Q: The target is a TfoX N-terminal domain-containing protein from Micrococcales: MKLAPEDPRADLVGVLHDLARGVGSEGDVEVGTMFRSPGLRVGGTILAFLGFDGELIVKLPHARGQELIAAGEAAPVTMGTRTMKEWFELPSGDTPDQAYQAWLPLVREALAFVRGS

The starting binder is a nanobody: EVQLVESGGGVVQPGRSLRLSCAASGFILSSYYMSWVRQAPGKGLEWIGDINPGGTTKYNPSLKSLVTISRDDSTNTLYLQMNSLRAEDTAIYYCAKLSSDDPDLFELWGKGTLVTVSS

Co-folded model of the target and the binder:
Amino acid sequence: MKLAPEDPRADLVGVLHDLARGVGSEGDVEVGTMFRSPGLRVGGTILAFLGFDGELIVKLPHARGQELIAAGEAAPVTMGTRTMKEWFELPSGDTPDQAYQAWLPLVREALAFVRGS
Amino acid sequence: EVQLVESGGGVVQPGRSLRLSCAASGFILSSYYMSWVRQAPGKGLEWIGDINPGGTTKYNPSLKSLVTISRDDSTNTLYLQMNSLRAEDTAIYYCAKLSSDDPDLFELWGKGTLVTVSS
């Protein structure tokens, strides 16, 4: 998956590749697409993808996502009046390194959730 | 392979109608809640509506008069009929497979089909 060169999210594609390597030491996690945006998948199942503003939208158990929202670490994903139950937005911070450090533990949780389902 | 493939998008004039298709493979479409969602350029996702296993539909109130969701179980295909199209209906349109019993659980998304409403 490749973004246009001028896309402000281009650096975050590199972060996705780093995340796939960081959580996919068993070889299963790869960069793919969702909503025509770069994301992470395992066995055809999407576990995270980039939003338009560079946030990482990640699949987590509902209760866990609610904890993150209460802590100010995540936001709900809405579609007008409807809110997704198991998808949550994680901010990228100011640099790719900040994004990687913030996202890695939650991507690990997402992987465990998708595999445990 | 489990996948959803949308088709039927293109450039249409304002006031016209358009029907989108979503071909499902690898699962029985009528066993699940199915949904249509769209994303306009530079905007977030917008829910259009659902159809449940029994064939009952529910719509975003702001779009209810303009759209109809249906499915053809013999071809395992979901449809979105859109009428009286406006420039603001320009978007990528996605179909989604939800769970069999909870319409808030989005499990699989298609790649989308682009609709451009332009004179």

Where do they meet?

A: All structures and changes in binding here come from computation, not experiment. Numbering is sequential along each chain. The target offers a hydrophobic patch of M34, F35, M79 and M84, and a loop bearing charged R82, K85 and E86. The nanobody covers the patch with framework residues V37, L45, W47, Y94 and W109, plus F106 of CDR3. Aspartates in its CDR2 and CDR3 loops meet the positive charges.

Q: What does P103Q+F106M do in CDR3?

A: The P103 backbone hydrogen-bonds to target R82, and F106 rests on target M79 and M84. Predicted binding is greatly reduced, and the variant cannot be placed reliably. Two flexible side chains may loosen both the loop and its hydrophobic fit. The start remains the incumbent, the design to beat.

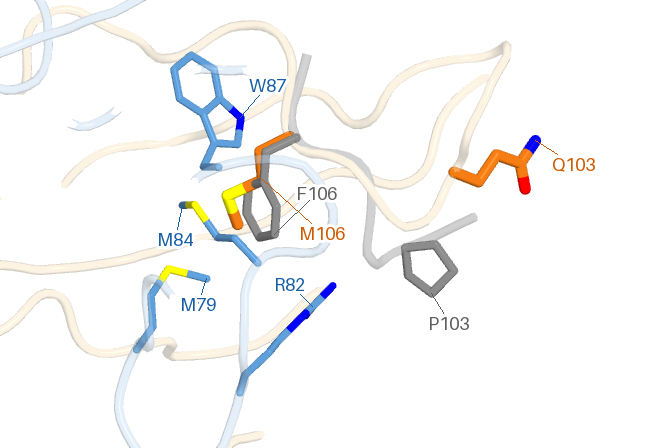
P103Q+F106M laid onto the earlier pose near target M79, R82, M84 and W87, with old side chains gray, new ones orange and target residues blue. The close-ups each come from a single predicted structure, whose polar contacts are dashed; the text follows the consensus of the predictions, so the two can differ.

Q: What about L98G+D101Y, also in CDR3?

A: L98 only grazes target R82, and D101 has no lasting contact. Predicted affinity rises, making this the incumbent. Neither new residue touches the target steadily, and binder P103 loses its hydrogen bond, so contacts don't explain the gain. Either mutation might alter the loop's shape.

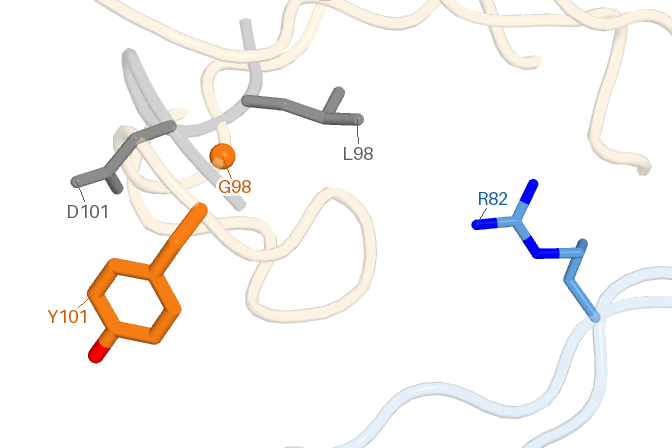
L98G+D101Y, shown with target R82.

Q: And adding P103A+F106L?

A: P103 now just brushes target R82, while F106 lies against target M79 and M84 and bonds through its backbone to target W87. By the model, this variant is far less likely to bind, and its placement is uncertain. Leucine is still hydrophobic, so the loss may reflect a need for the aromatic ring, proline's stiffness, or both.

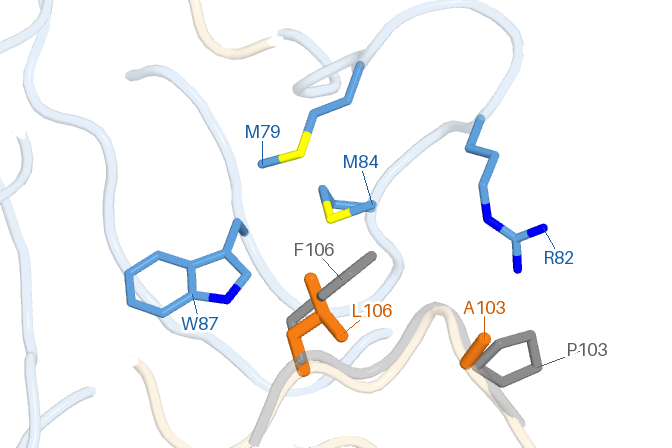
P103A+F106L beside target M79, R82, M84 and W87.

Q: How does D102W+F106Y fare?

A: D102, in CDR3, forms a salt bridge with target K85, and F106 covers target M79 and M84. Predicted affinity falls steeply, with no dependable pose. Tryptophan cannot form that bridge, and tyrosine brings a hydroxyl to a greasy surface; either could be responsible.

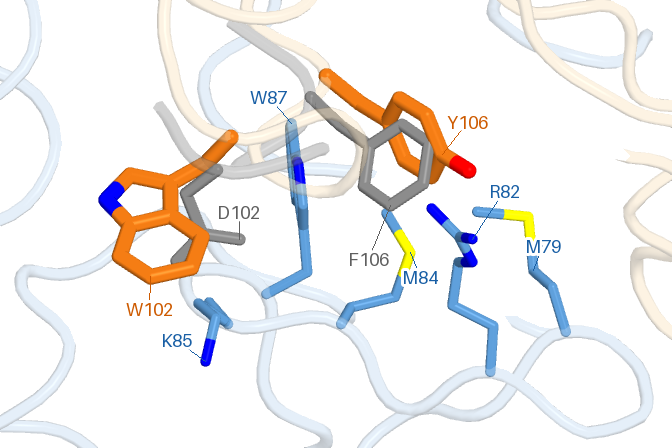
D102W+F106Y among target M79, R82, M84, K85 and W87.

Q: What happens with D102N+D104T?

A: D102 pairs with target K85. D104 forms a salt bridge with target R82 and lies against target K85, hydrogen-bonding backbone to backbone. Predicted binding is sharply reduced, and no clear arrangement emerges. Both replacements are polar but neutral, suggesting that polarity alone is insufficient opposite these basic residues.

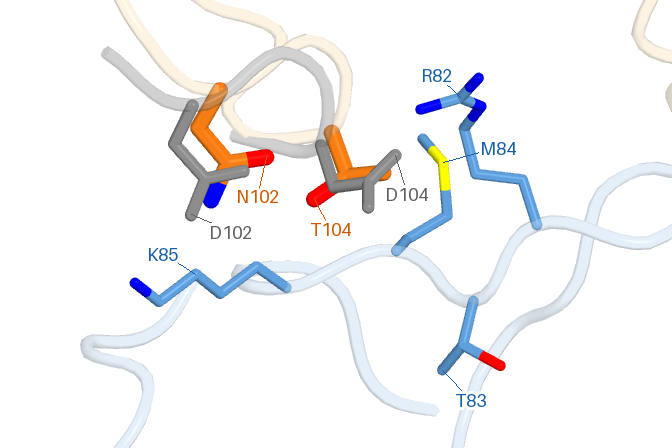
D102N+D104T along target R82, T83, M84 and K85.

Q: And D102R alone?

A: This replaces the aspartate paired with target K85. The variant is much less likely to bind, by the model, and has no trustworthy pose. A positive charge opposite lysine probably turns attraction into repulsion.

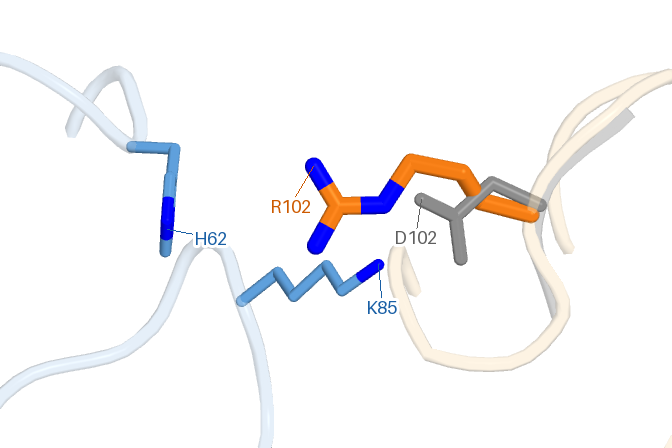
D102R laid onto the earlier pose, with target H62 and K85.

Q: What does D50P do in CDR2?

A: D50 makes a salt bridge to target R82. Predicted affinity falls far below the incumbent's, leaving the complex ill-defined. Proline removes the charge and may also distort the nanobody's backbone.

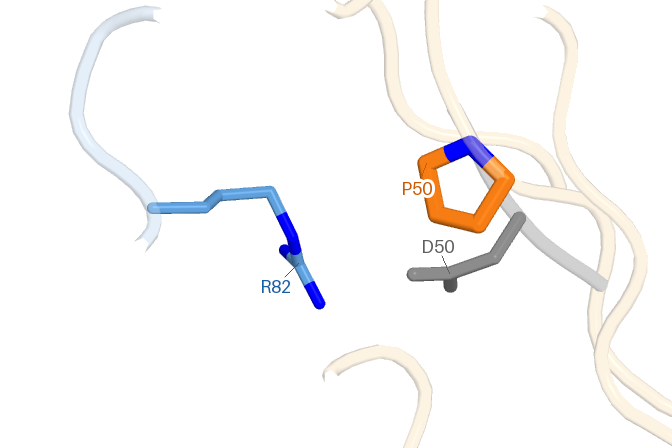
D50P next to target R82.

Q: Back in CDR3, what about D104W?

A: D104 holds target R82 by charge and target K85 by its backbone. Predicted binding is heavily reduced, without a reliable structure to inspect. A bulky, neutral ring is plausibly a poor substitute for a small acid here.

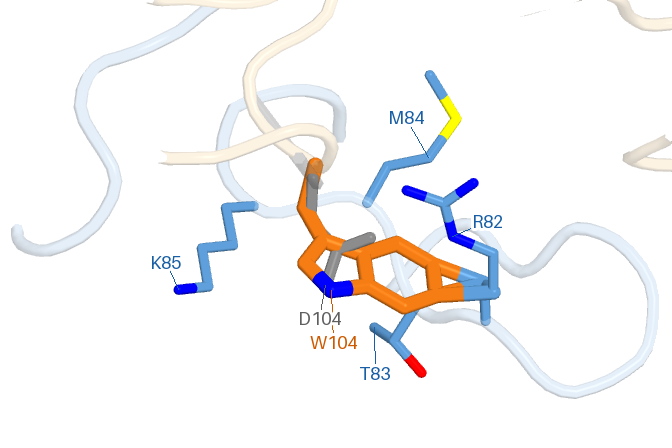
D104W with target R82, T83, M84 and K85.

Q: What comes of P103M?

A: P103 has only a glancing contact with target R82. Predicted affinity falls sharply, and the binding position is unresolved. That faint contact hardly explains the loss; proline's rigid ring may instead hold the neighbouring aspartates in place.

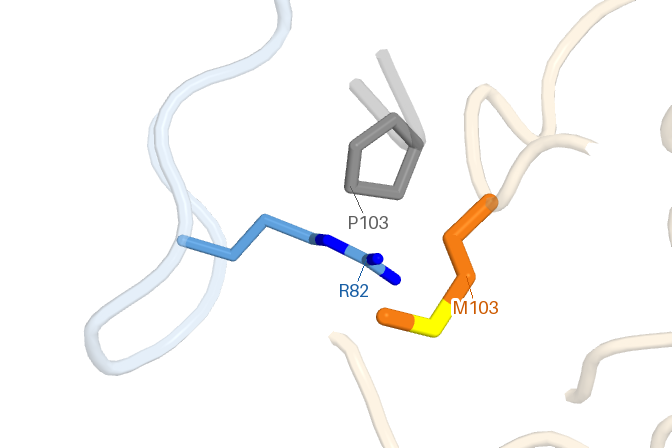
P103M beside target R82.

Q: How about K58N+D104S?

A: K58, in CDR2, makes no consistent contact, whereas D104 engages target R82 and K85. The model makes this variant far less likely to bind and gives it no convincing position. Losing the acid is the likelier cause, though this pair cannot separate the two.

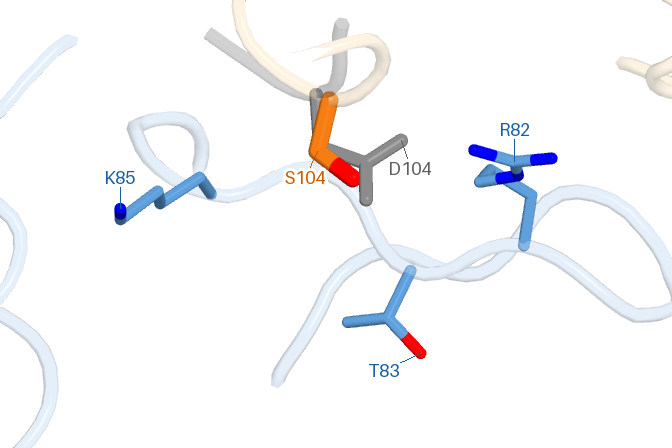
D104S near target R82, T83 and K85.

Q: And D104E?

A: Again the aspartate engaging target R82 and K85 is replaced. Predicted binding is improved, and this becomes the incumbent. Glutamate keeps the backbone bond to target K85 and moves its salt bridge there. It also touches target R82 and T83, hydrogen-bonding to the latter's side chain and backbone. Keeping the charge with longer reach seems to outweigh the costs: binder K58 now sits near the likewise positive target R82, and binder Q39, L105 and F106 lose contacts with target F35, K85 and W87, respectively.

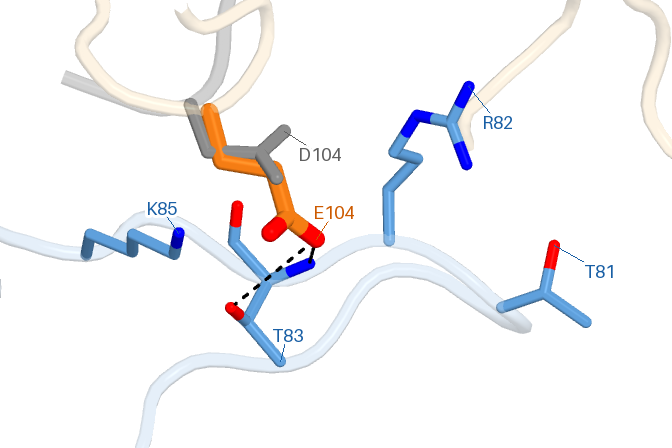
D104E alongside target T81, R82, T83 and K85.

Q: What does E104D+L105Y do?

A: This returns position 104 to aspartate, giving up the bonds to target T83, and replaces a CDR3 leucine touching target E86. Predicted affinity rises, giving a new incumbent. D104 pairs with target R82 again, and Y105 lies across target K85 and E86. In the framework, Q39 gains contacts with target F35 and R36, while W47 loses its backbone bond to target M79. Only L105Y separates this variant from the earlier L98G+D101Y incumbent, so tyrosine earns the credit, perhaps because its broad ring suits the long side chains beneath it.

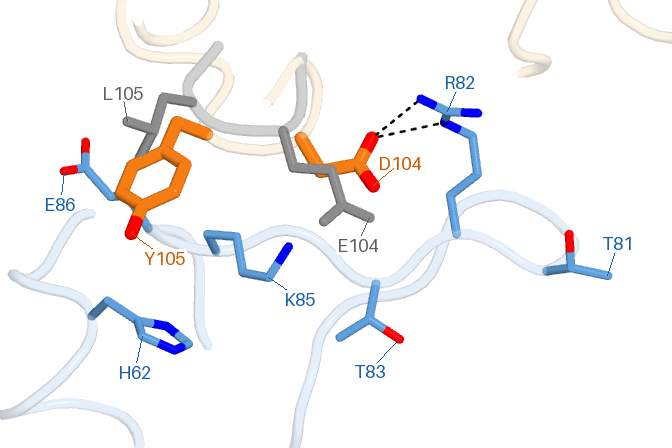
E104D+L105Y with target H62, T81, R82, T83, K85 and E86.

Q: How does Y105R compare?

A: Y105 spans target K85 and E86. By the model, the variant is much less likely to bind. Arginine forms a salt bridge with target E86 but leaves K85, and binder Q39 loses its hold on target F35 and R36. The neighbouring lysine may repel arginine, offsetting the new bridge.

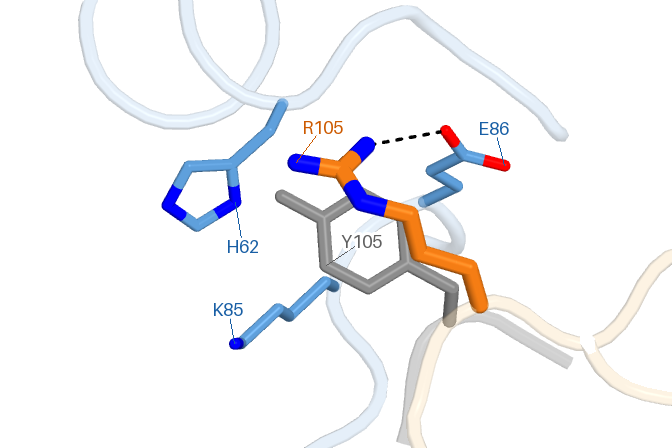
Y105R near target H62, K85 and E86.

Q: And D104Y+Y105Q?

A: D104 pairs with target R82, while Y105 rests on target K85 and E86. Predicted binding is severely reduced, with no settled arrangement. Losing the acid at 104, the ring at 105, or both could account for it.

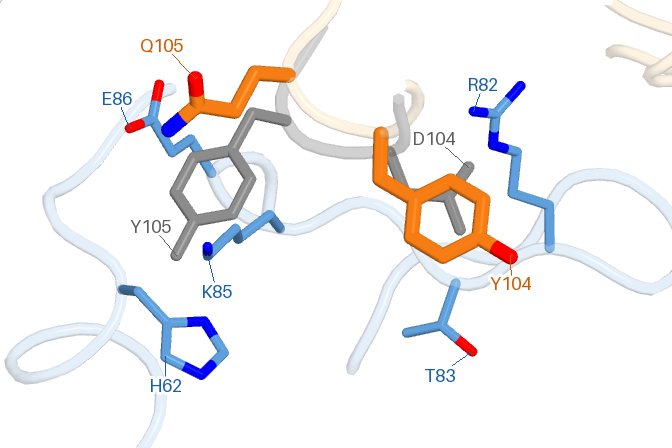
D104Y+Y105Q among target H62, R82, T83, K85 and E86.

Q: What about Y101E+Y105P?

A: Y101 has no stable partner; Y105 covers target K85 and E86. There is a large fall in predicted affinity, and the nanobody shifts. E101 finds no steady partner either, while P105 lands on target M79 and M84. Binder P103 and D104 gain contacts along the target loop, but Q39 parts from target F35 and R36. A second proline may bend CDR3 unfavorably, though E101 could contribute.

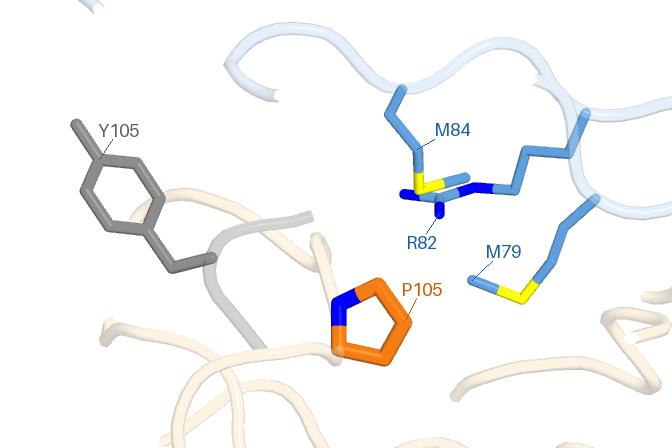
Y105P with target M79, R82 and M84, the old binder laid onto the new pose.

Q: What happens with S99I+Y105F?

A: S99, in CDR3, makes no regular contact, and Y105 lies on target K85 and E86. Predicted binding is greatly reduced. Phenylalanine touches the same residues and I99 stays unengaged, so contacts leave this unexplained. Tyrosine's hydroxyl may matter, or isoleucine may disturb the loop.

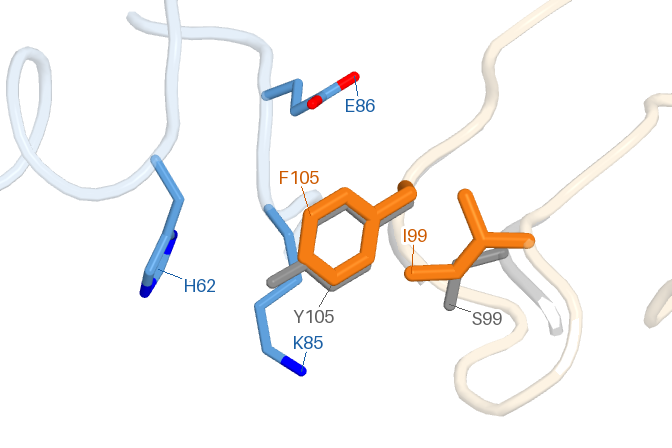
S99I+Y105F, shown with target H62, K85 and E86.

Q: And D104S by itself?

A: D104 has its salt bridge to target R82 and backbone bond to target K85. Predicted affinity falls a long way. Serine keeps the backbone bond and touches target K85, but the bridge is gone, and binder Q39 loses contacts too. This points to the negative charge as what matters.

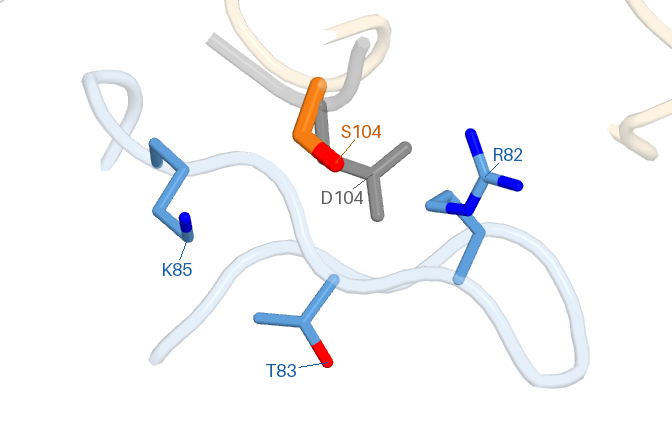
D104S beside target R82, T83 and K85.

Q: How does Y105T fare?

A: It replaces the ring over target K85 and E86. The variant is far less likely to bind, by the model. Threonine reaches only target E86, and binder Q39 again loses contacts. It is probably too small to cover the same surface.

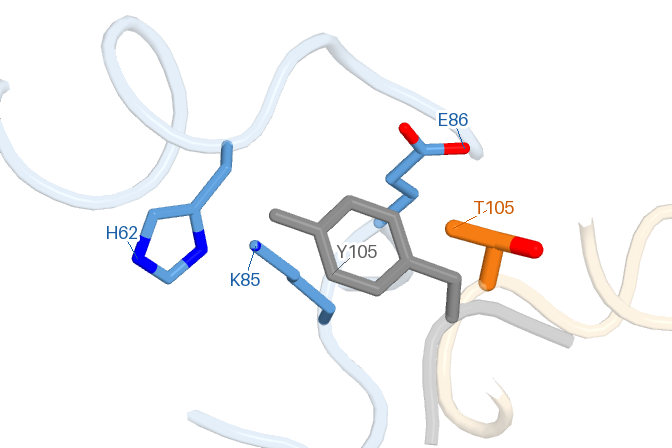
Y105T next to target H62, K85 and E86.

Q: Which design is best overall?

A: The incumbent carrying L98G+D101Y+L105Y, with a confidently modelled interface and predicted binding far above the start's: EVQLVESGGGVVQPGRSLRLSCAASGFILSSYYMSWVRQAPGKGLEWIGDINPGGTTKYNPSLKSLVTISRDDSTNTLYLQMNSLRAEDTAIYYCAKGSSYDPDYFELWGKGTLVTVSS

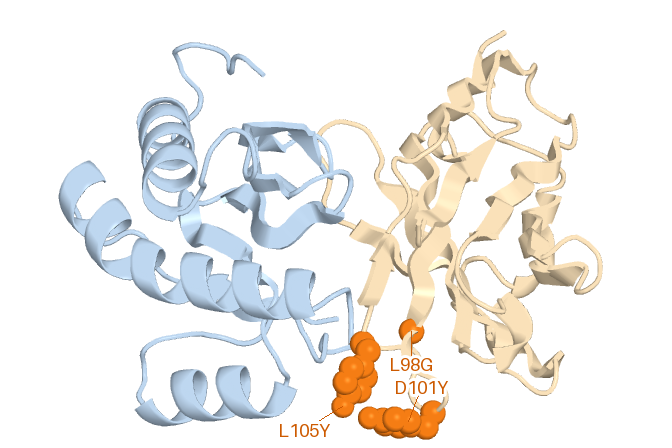
The final complex, target pale blue and binder pale orange, with side chains that differ from the start as orange spheres.

Q: What does this target want from a binder?

A: The predictions favor hydrophobic cover for target M34, F35, M79 and M84, supplied by binder V37, L45, W47, Y94, F106 and W109, with binder Q39 bonding to the backbone of target F35. Opposite target R82 and K85 they favor acids: aspartate at binder positions 50 and 102, and aspartate or glutamate at 104. Tyrosine does best at 105, spanning target K85 and E86. Binder P103 and the G98 and Y101 pair are also favored, possibly for shaping CDR3.

They disfavor neutralizing or reversing those acids, replacing P103, and putting arginine or threonine at 105. Keeping F106 looks prudent too, although its replacements all come with a second mutation.